The binder, a 78-residue helical minibinder, started out lying along a mostly helical surface of the protein GrpE from Methanocella, where leucine, valine, isoleucine and methionine side chains sit among charged and polar ones. All structures and binding outcomes here were computed, not measured.

Target sequence: MDTVEQGEKENMTEPKAEDTAKPGDDELALARKQAEEYKTLAMYLKADLENYKKRAAREREEFARSANESLIMDLLDVYENLERALITARNSDDSMAKGLEMIYSSMKAALEKHGLKPIKTVGEKFDPYLHEAVMQAVDNDHEEDTILEEIQRGYTLNMKVIRCAKVKVSKRGE

Starting binder, the first baseline: EEDADDALRRALDNLLRFRRRYPGSDAFVAEFFEPLADALLASASGSSSSSARRRRAIARYFRDEFLRPVDDDDDDDD

The two are predicted to dock like this:
Amino acid sequence: MDTVEQGEKENMTEPKAEDTAKPGDDELALARKQAEEYKTLAMYLKADLENYKKRAAREREEFARSANESLIMDLLDVYENLERALITARNSDDSMAKGLEMIYSSMKAALEKHGLKPIKTVGEKFDPYLHEAVMQAVDNDHEEDTILEEIQRGYTLNMKVIRCAKVKVSKRGE
Amino acid sequence: EEDADDALRRALDNLLRFRRRYPGSDAFVAEFFEPLADALLASASGSSSSSARRRRAIARYFRDEFLRPVDDDDDDDD
Repeated sequence: MDTVEQGEKENMTEPKAEDTAKPGDDELALARKQAEEYKTLAMYLKADLENYKKRAAREREEFARSANESLIMDLLDVYENLERALITARNSDDSMAKGLEMIYSSMKAALEKHGLKPIKTVGEKFDPYLHEAVMQAVDNDHEEDTILEEIQRGYTLNMKVIRCAKVKVSKRGE
Repeated sequence: EEDADDALRRALDNLLRFRRRYPGSDAFVAEFFEPLADALLASASGSSSSSARRRRAIARYFRDEFLRPVDDDDDDDD
């Protein structure tokens, strides 16, 4: 008899009663409602974030254009510490290194777009307006006062030196 | 030597201090760290390890700090 195994047609329990049972419909409707609520929330959060990012980009441009020298110097410290952290993260954890690399690259691009430029060093002639000689080395392969190595990067902001480059320069031996 | 989680915590702490020191920097700072917060949450999602719990706490705190800059504009006008 189909009573116990009767094709699960009259038992109404376990059957996949796709046409009749409403308990699965209630659970499905609740799940669909919750999913739609999460989707709607995600859309609001995404829209809020995009609007925030648009405002942020405008304020970022104004910030960079009007920033004073000390503010830019503080930002350069953060920027260079990020570079140092990126190197450490790349050596030990590639997922965080990718995030740090994205931040570093974005900050570099934004700073350069607003007039920050690195001071040229290696191979250039020492210029006391641009460079600070912190080391000397005897090197007869170069003219005297040729920059051999960059110890710390320097920058100009809109053609103004905000930090001299610290360099090692050549010195003629005897 | 530090591991990558420690280096990230230090970078985030430095950036939050920079943001507090320069209130006009909120939008500038937030744009650079939003992808990082997303990566932290994604890497910690579904895990109950102590490292994952720390990453979720860091990312949640970070997003809360970066998603509330509008309230400070009223103090600026008056």

## Mutant 1

The bottom line on Glu2→Ile/Phe32→Asn was poorer predicted binding. Binder Glu2, in a loop, had only grazed target Thr88, whereas Phe32, in helix 2, had rested against target Arg60, Ser106 and Met107. The mutant could not be placed reliably. Losing the aromatic ring seemed the likelier cause, though the edits were not separated.

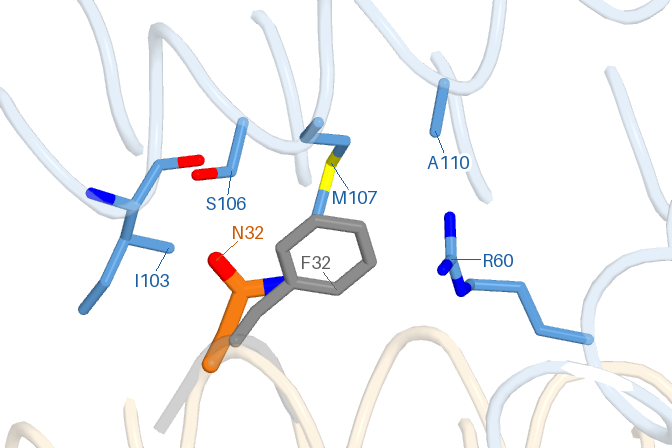
Phe32→Asn overlaid on the baseline pose near target Arg60, Ser106 and Met107, with the old side chain gray, the new one orange and target residues blue. Only one of the repeated predictions is pictured each time, with dashes for its possible hydrogen bonds; the discussion ignores those that don't recur across predictions.

## Mutant 2

When Asn14→Met went into the binder, predicted affinity fell. Asn14, in helix 1, had made only glancing contact with target Asn81. The mutant had no dependable pose, and the contacts did not explain the loss.

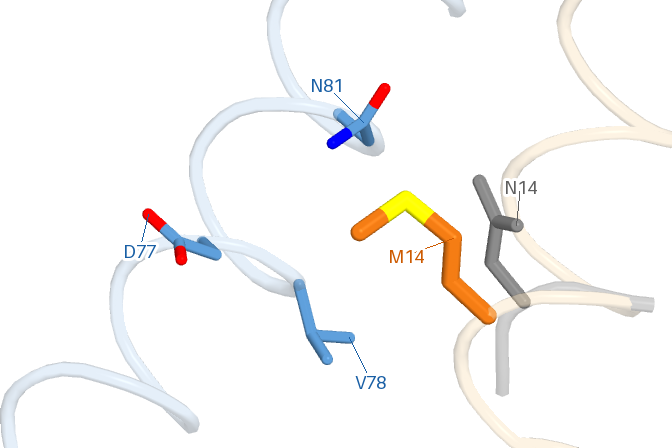
Asn14→Met beside target Asp77, Val78 and Asn81.

## Mutant 3

Glu31→Trp seemed to hurt predicted binding. Glu31, in binder helix 2, had formed a salt bridge with target Arg60. Tryptophan is bulky and uncharged, which may be why no convincing complex emerged.

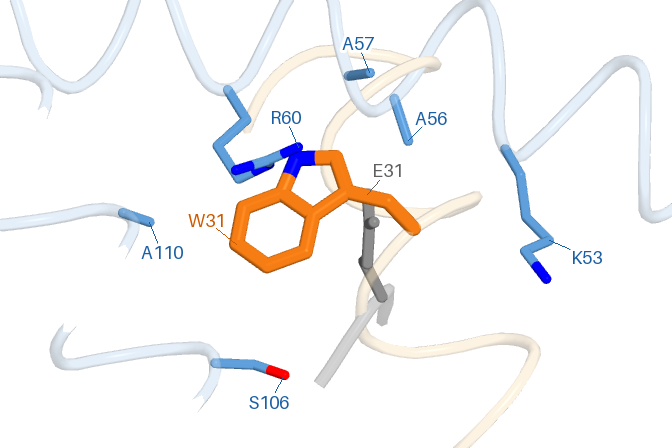
Glu31→Trp overlaid on the baseline pose near target Ala56, Ala57 and Arg60.

## Mutant 4

Tyr22→Glu/Ala30→Leu weakened predicted binding. Binder loop residue Tyr22 had lain against target Leu71 and Asp74, hydrogen-bonding to the latter, while Ala30 in helix 2 had touched target Tyr52. The new pose was uncertain. Glutamate could have repelled Asp74, but the larger leucine might also have interfered.

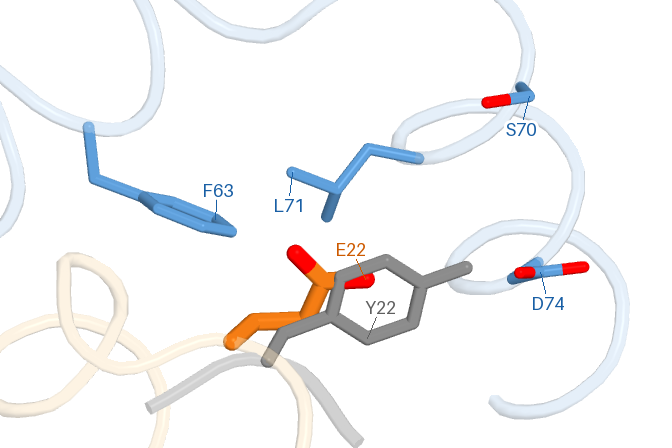
Tyr22→Glu overlaid on the baseline pose near target Ser70, Leu71 and Asp74.

## Mutant 5

For Phe32→Met/Arg55→Ile, the upshot was poorer computed binding. The edits removed both the ring that met target Arg60, Ser106 and Met107 and a helix 3 arginine that paired with target Asp93 and leaned on Met96. No trustworthy pose resulted, and either loss could have been responsible.

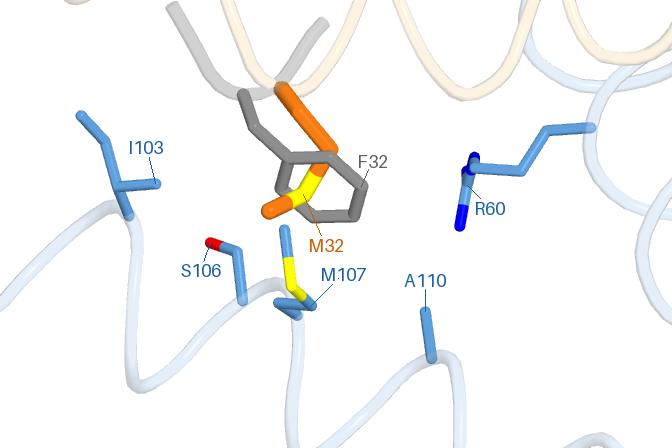
Phe32→Met overlaid on the baseline pose near target Arg60, Ser106 and Met107.

## Mutant 6

With Tyr22→Phe/Arg55→Met in the binder, predicted affinity fell. Phenylalanine lacks the hydroxyl for a hydrogen bond to target Asp74, and methionine lacks the charge for a salt bridge to target Asp93. Both kept much of the original bulk, yet the binder's placement became uncertain, suggesting that at least one polar contact mattered.

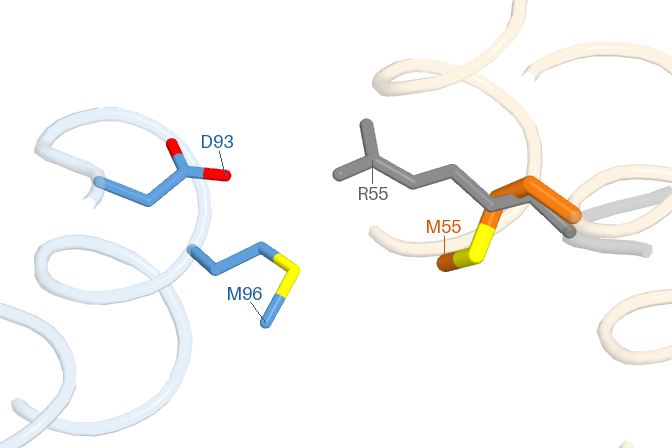
Arg55→Met overlaid on the baseline pose near target Asp93 and Met96.

## Mutant 7

Leu15→Val appeared to hurt modelled binding. Leu15, in binder helix 1, had sat against target Val78. Valine is shorter and less suited to helices, so it may have fallen short or unsettled the helix; there was no reliable pose to check.

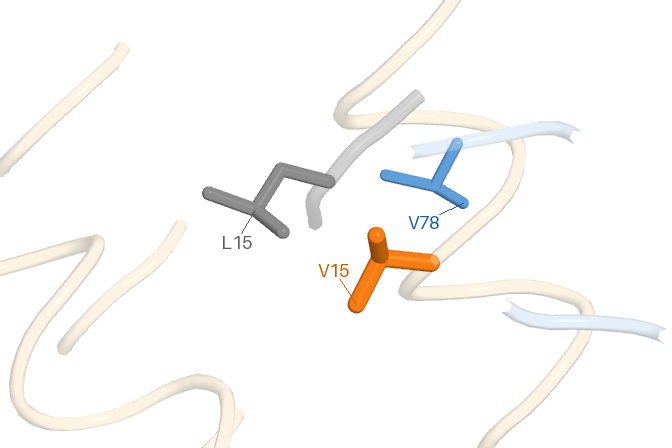
Leu15→Val opposite target Val78.

## Mutant 8

Pro35→Ser/Leu36→Lys weakened predicted binding. In binder helix 2, Pro35 had no consistent target partner, but Leu36 had met target Ile103. Burying a charge against such a hydrophobic side chain is usually costly, although the pose was unresolved and the proline edit may have contributed.

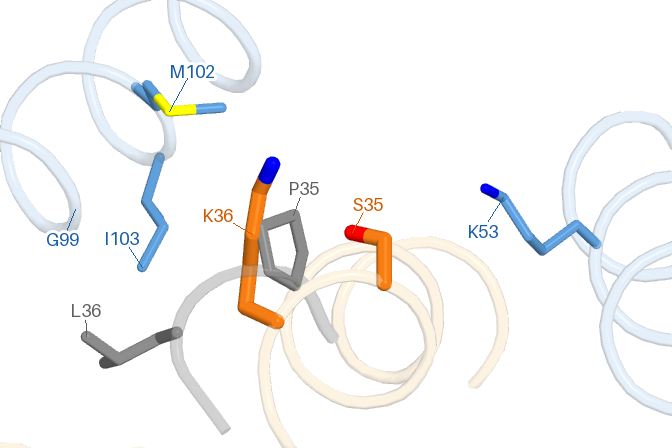
Pro35→Ser/Leu36→Lys overlaid on the baseline pose near target Gly99, Met102 and Ile103.

## Mutant 9

The verdict on Phe32→Leu was poorer predicted binding, so the starting design remained the baseline. The mutant had no clear placement. As a lone edit, it suggested that hydrophobicity was not enough beside target Arg60, Ser106 and Met107, and that the ring's size or flat shape mattered.

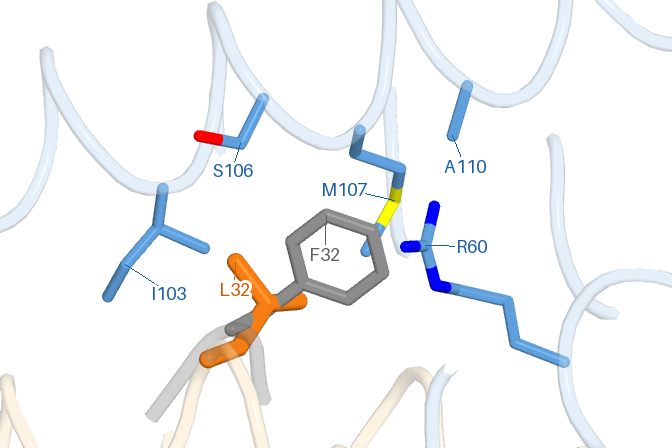
Phe32→Leu overlaid on the baseline pose near target Arg60, Ser106 and Met107.

## Mutant 10

When Ala39→Leu went into the binder, predicted affinity rose sharply, and this mutant became the baseline. Ala39, in helix 2, had made no lasting contact, whereas leucine reached target Met96, Gly99 and Leu100. Glycine has no side chain and leaves a hollow on a helix, which the leucine probably filled.

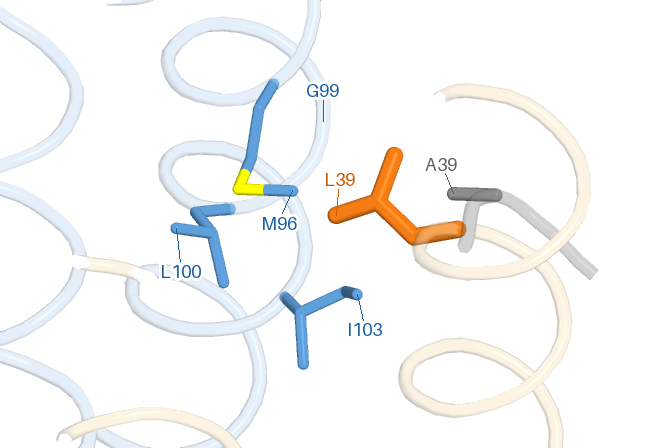
Ala39→Leu near target Met96, Gly99 and Leu100, with the old binder overlaid on the new pose.

## Mutant 11

Leu8→Val seemed to help predicted binding and was carried forward. In the baseline, Leu8 of binder helix 1 only brushed target Ala85, Met96 and Leu100; valine settled against Leu100. Binder Ala7 and Ala11 lost their contacts with target Arg84 and Asn81, respectively, so the smaller side chain may have let the helix reseat itself.

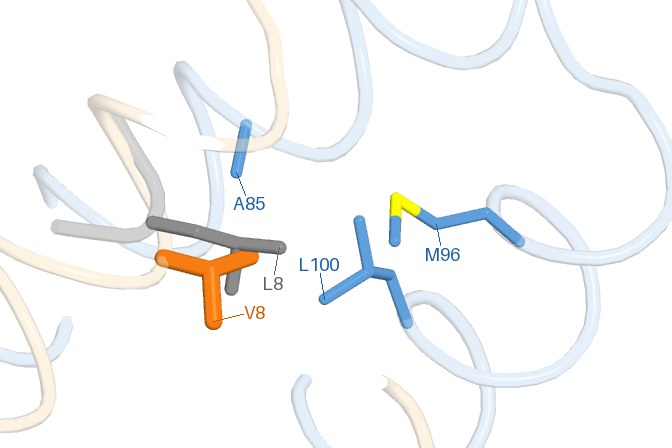
Leu8→Val among target Ala85, Met96 and Leu100.

## Mutant 12

Glu1→His/Ala11→Val improved predicted binding, and both edits joined the baseline. Binder position 1 had no stable contact before or after. In helix 1, Ala11 had scarcely reached target Leu82, while valine engaged both Asn81 and Leu82, making it the likelier, though unproven, contributor. The gain came even as binder Phe18 and Ser25 lost touch with target Phe63, and binder Leu36 with target Leu82.

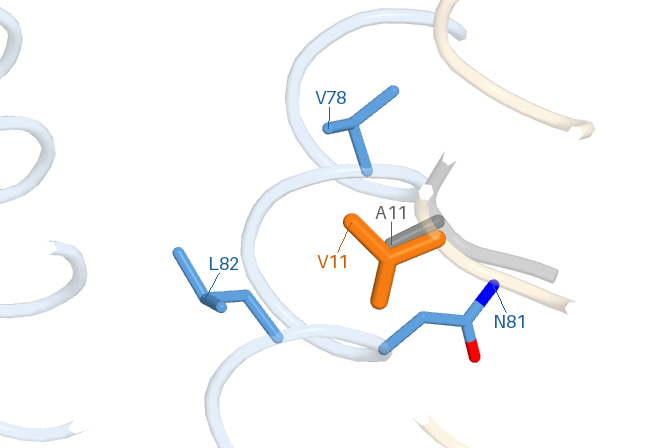
Ala11→Val beside target Val78, Asn81 and Leu82.

## Mutant 13

The bottom line on Ala7→Ile/Asn14→Met was improved predicted binding, and the pair was kept. In binder helix 1, Ala7 had touched target Ala85; isoleucine also covered Asn81, Arg84 and Thr88. Binder Asn14 had by now met target Val78, and methionine extended that to Asp77 and Asn81.

Elsewhere, binder Glu2 gained a salt bridge to target Arg84, binder Arg10 a hydrogen bond to target Asn81, and binder Leu40 a contact with target Met96. Binder Val11 and Arg55 parted from target Leu82 and Asp93, respectively. Asn14→Met alone had hurt the starting design, so either its value depended on its surroundings or the isoleucine outweighed its cost.

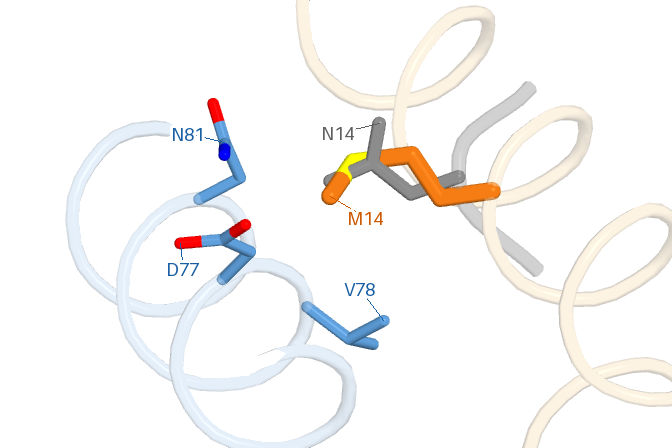
Asn14→Met alongside target Asp77, Val78 and Asn81.

## Mutant 14

Once Ile7→Trp/Ser43→Tyr entered the binder, predicted affinity fell steeply, and the baseline stayed. Ile7 had fitted among target Asn81, Arg84, Ala85 and Thr88, while binder Ser43, in helix 2, had skimmed target Ser95 and Met96. No credible pose remained. Either large ring might have crowded the interface.

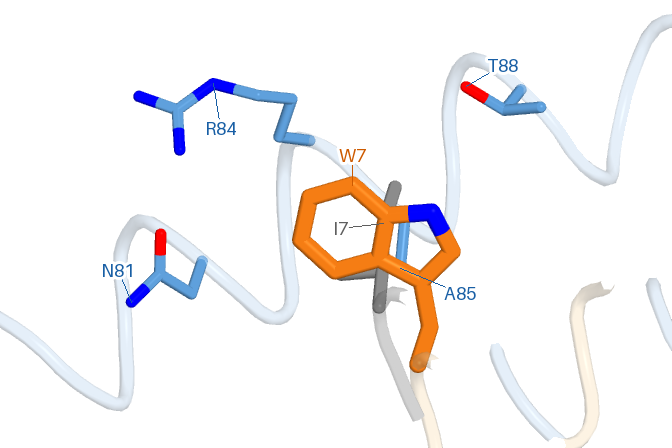
Ile7→Trp among target Asn81, Arg84, Ala85 and Thr88.

## Mutant 15

Arg21→Lys seemed not to matter for predicted binding and was not adopted. Arg21, in binder helix 1, had hydrogen-bonded to target Ser70 and formed a salt bridge with Asp74. Lysine kept only the salt bridge, suggesting that the hydrogen bond added little.

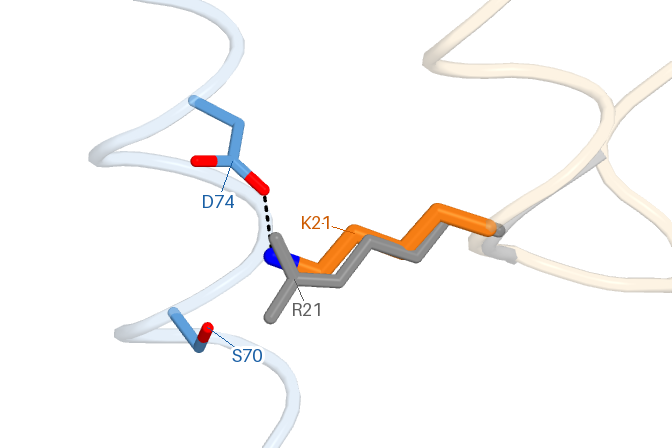
Arg21→Lys beside target Ser70 and Asp74.

## What this target wants

The best design was mutant 13, which carried Glu1→His/Ala7→Ile/Leu8→Val/Ala11→Val/Asn14→Met/Ala39→Leu. It was predicted to bind far better than the start, with a confidently modelled interface.

Final binder: HEDADDIVRRVLDMLLRFRRRYPGSDAFVAEFFEPLADLLLASASGSSSSSARRRRAIARYFRDEFLRPVDDDDDDDD

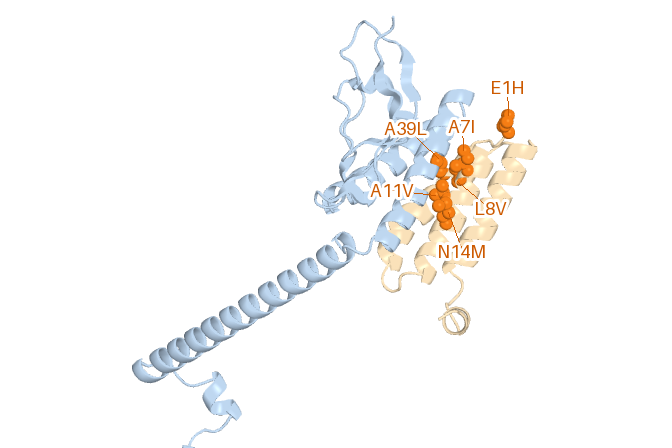
The final complex, with the target pale blue, the binder pale orange and side chains that differ from the start as orange spheres.

The predictions favored hydrophobic side chains sized to their sites. The clearest gain came from leucine at binder position 39, against target Met96, Gly99 and Leu100. Nearby, binder Pro35 and Leu36 covered target Ile103, and binder Phe32 met target Ser106 and Met107. Along binder helix 1, valine was preferred to leucine at position 8, but leucine to valine at 15. Binder Ile7, Val11 and Met14 gathered around target Asn81, though each arrived with another edit. Binder Phe18 and Phe28, never varied, both touched target Leu75.

Among the polar contacts, the favored design kept tyrosine at binder position 22 and a positive charge at 21, both facing target Asp74. Binder Arg55 ended up paired with target Asp94, and binder Glu2 with target Arg84. Like charges remained close, binder Asp5 to target Asp94 and binder Arg10 to target Arg84, at an untested cost.

The predictions argued against replacing binder Phe32 with something smaller, shortening Leu15 or putting tryptophan at 31, at least in the starting design. Less firmly, because the edits came in pairs, they disfavored glutamate at 22, lysine at 36, loss of the charge at 55, and large aromatic rings at 7 and 43.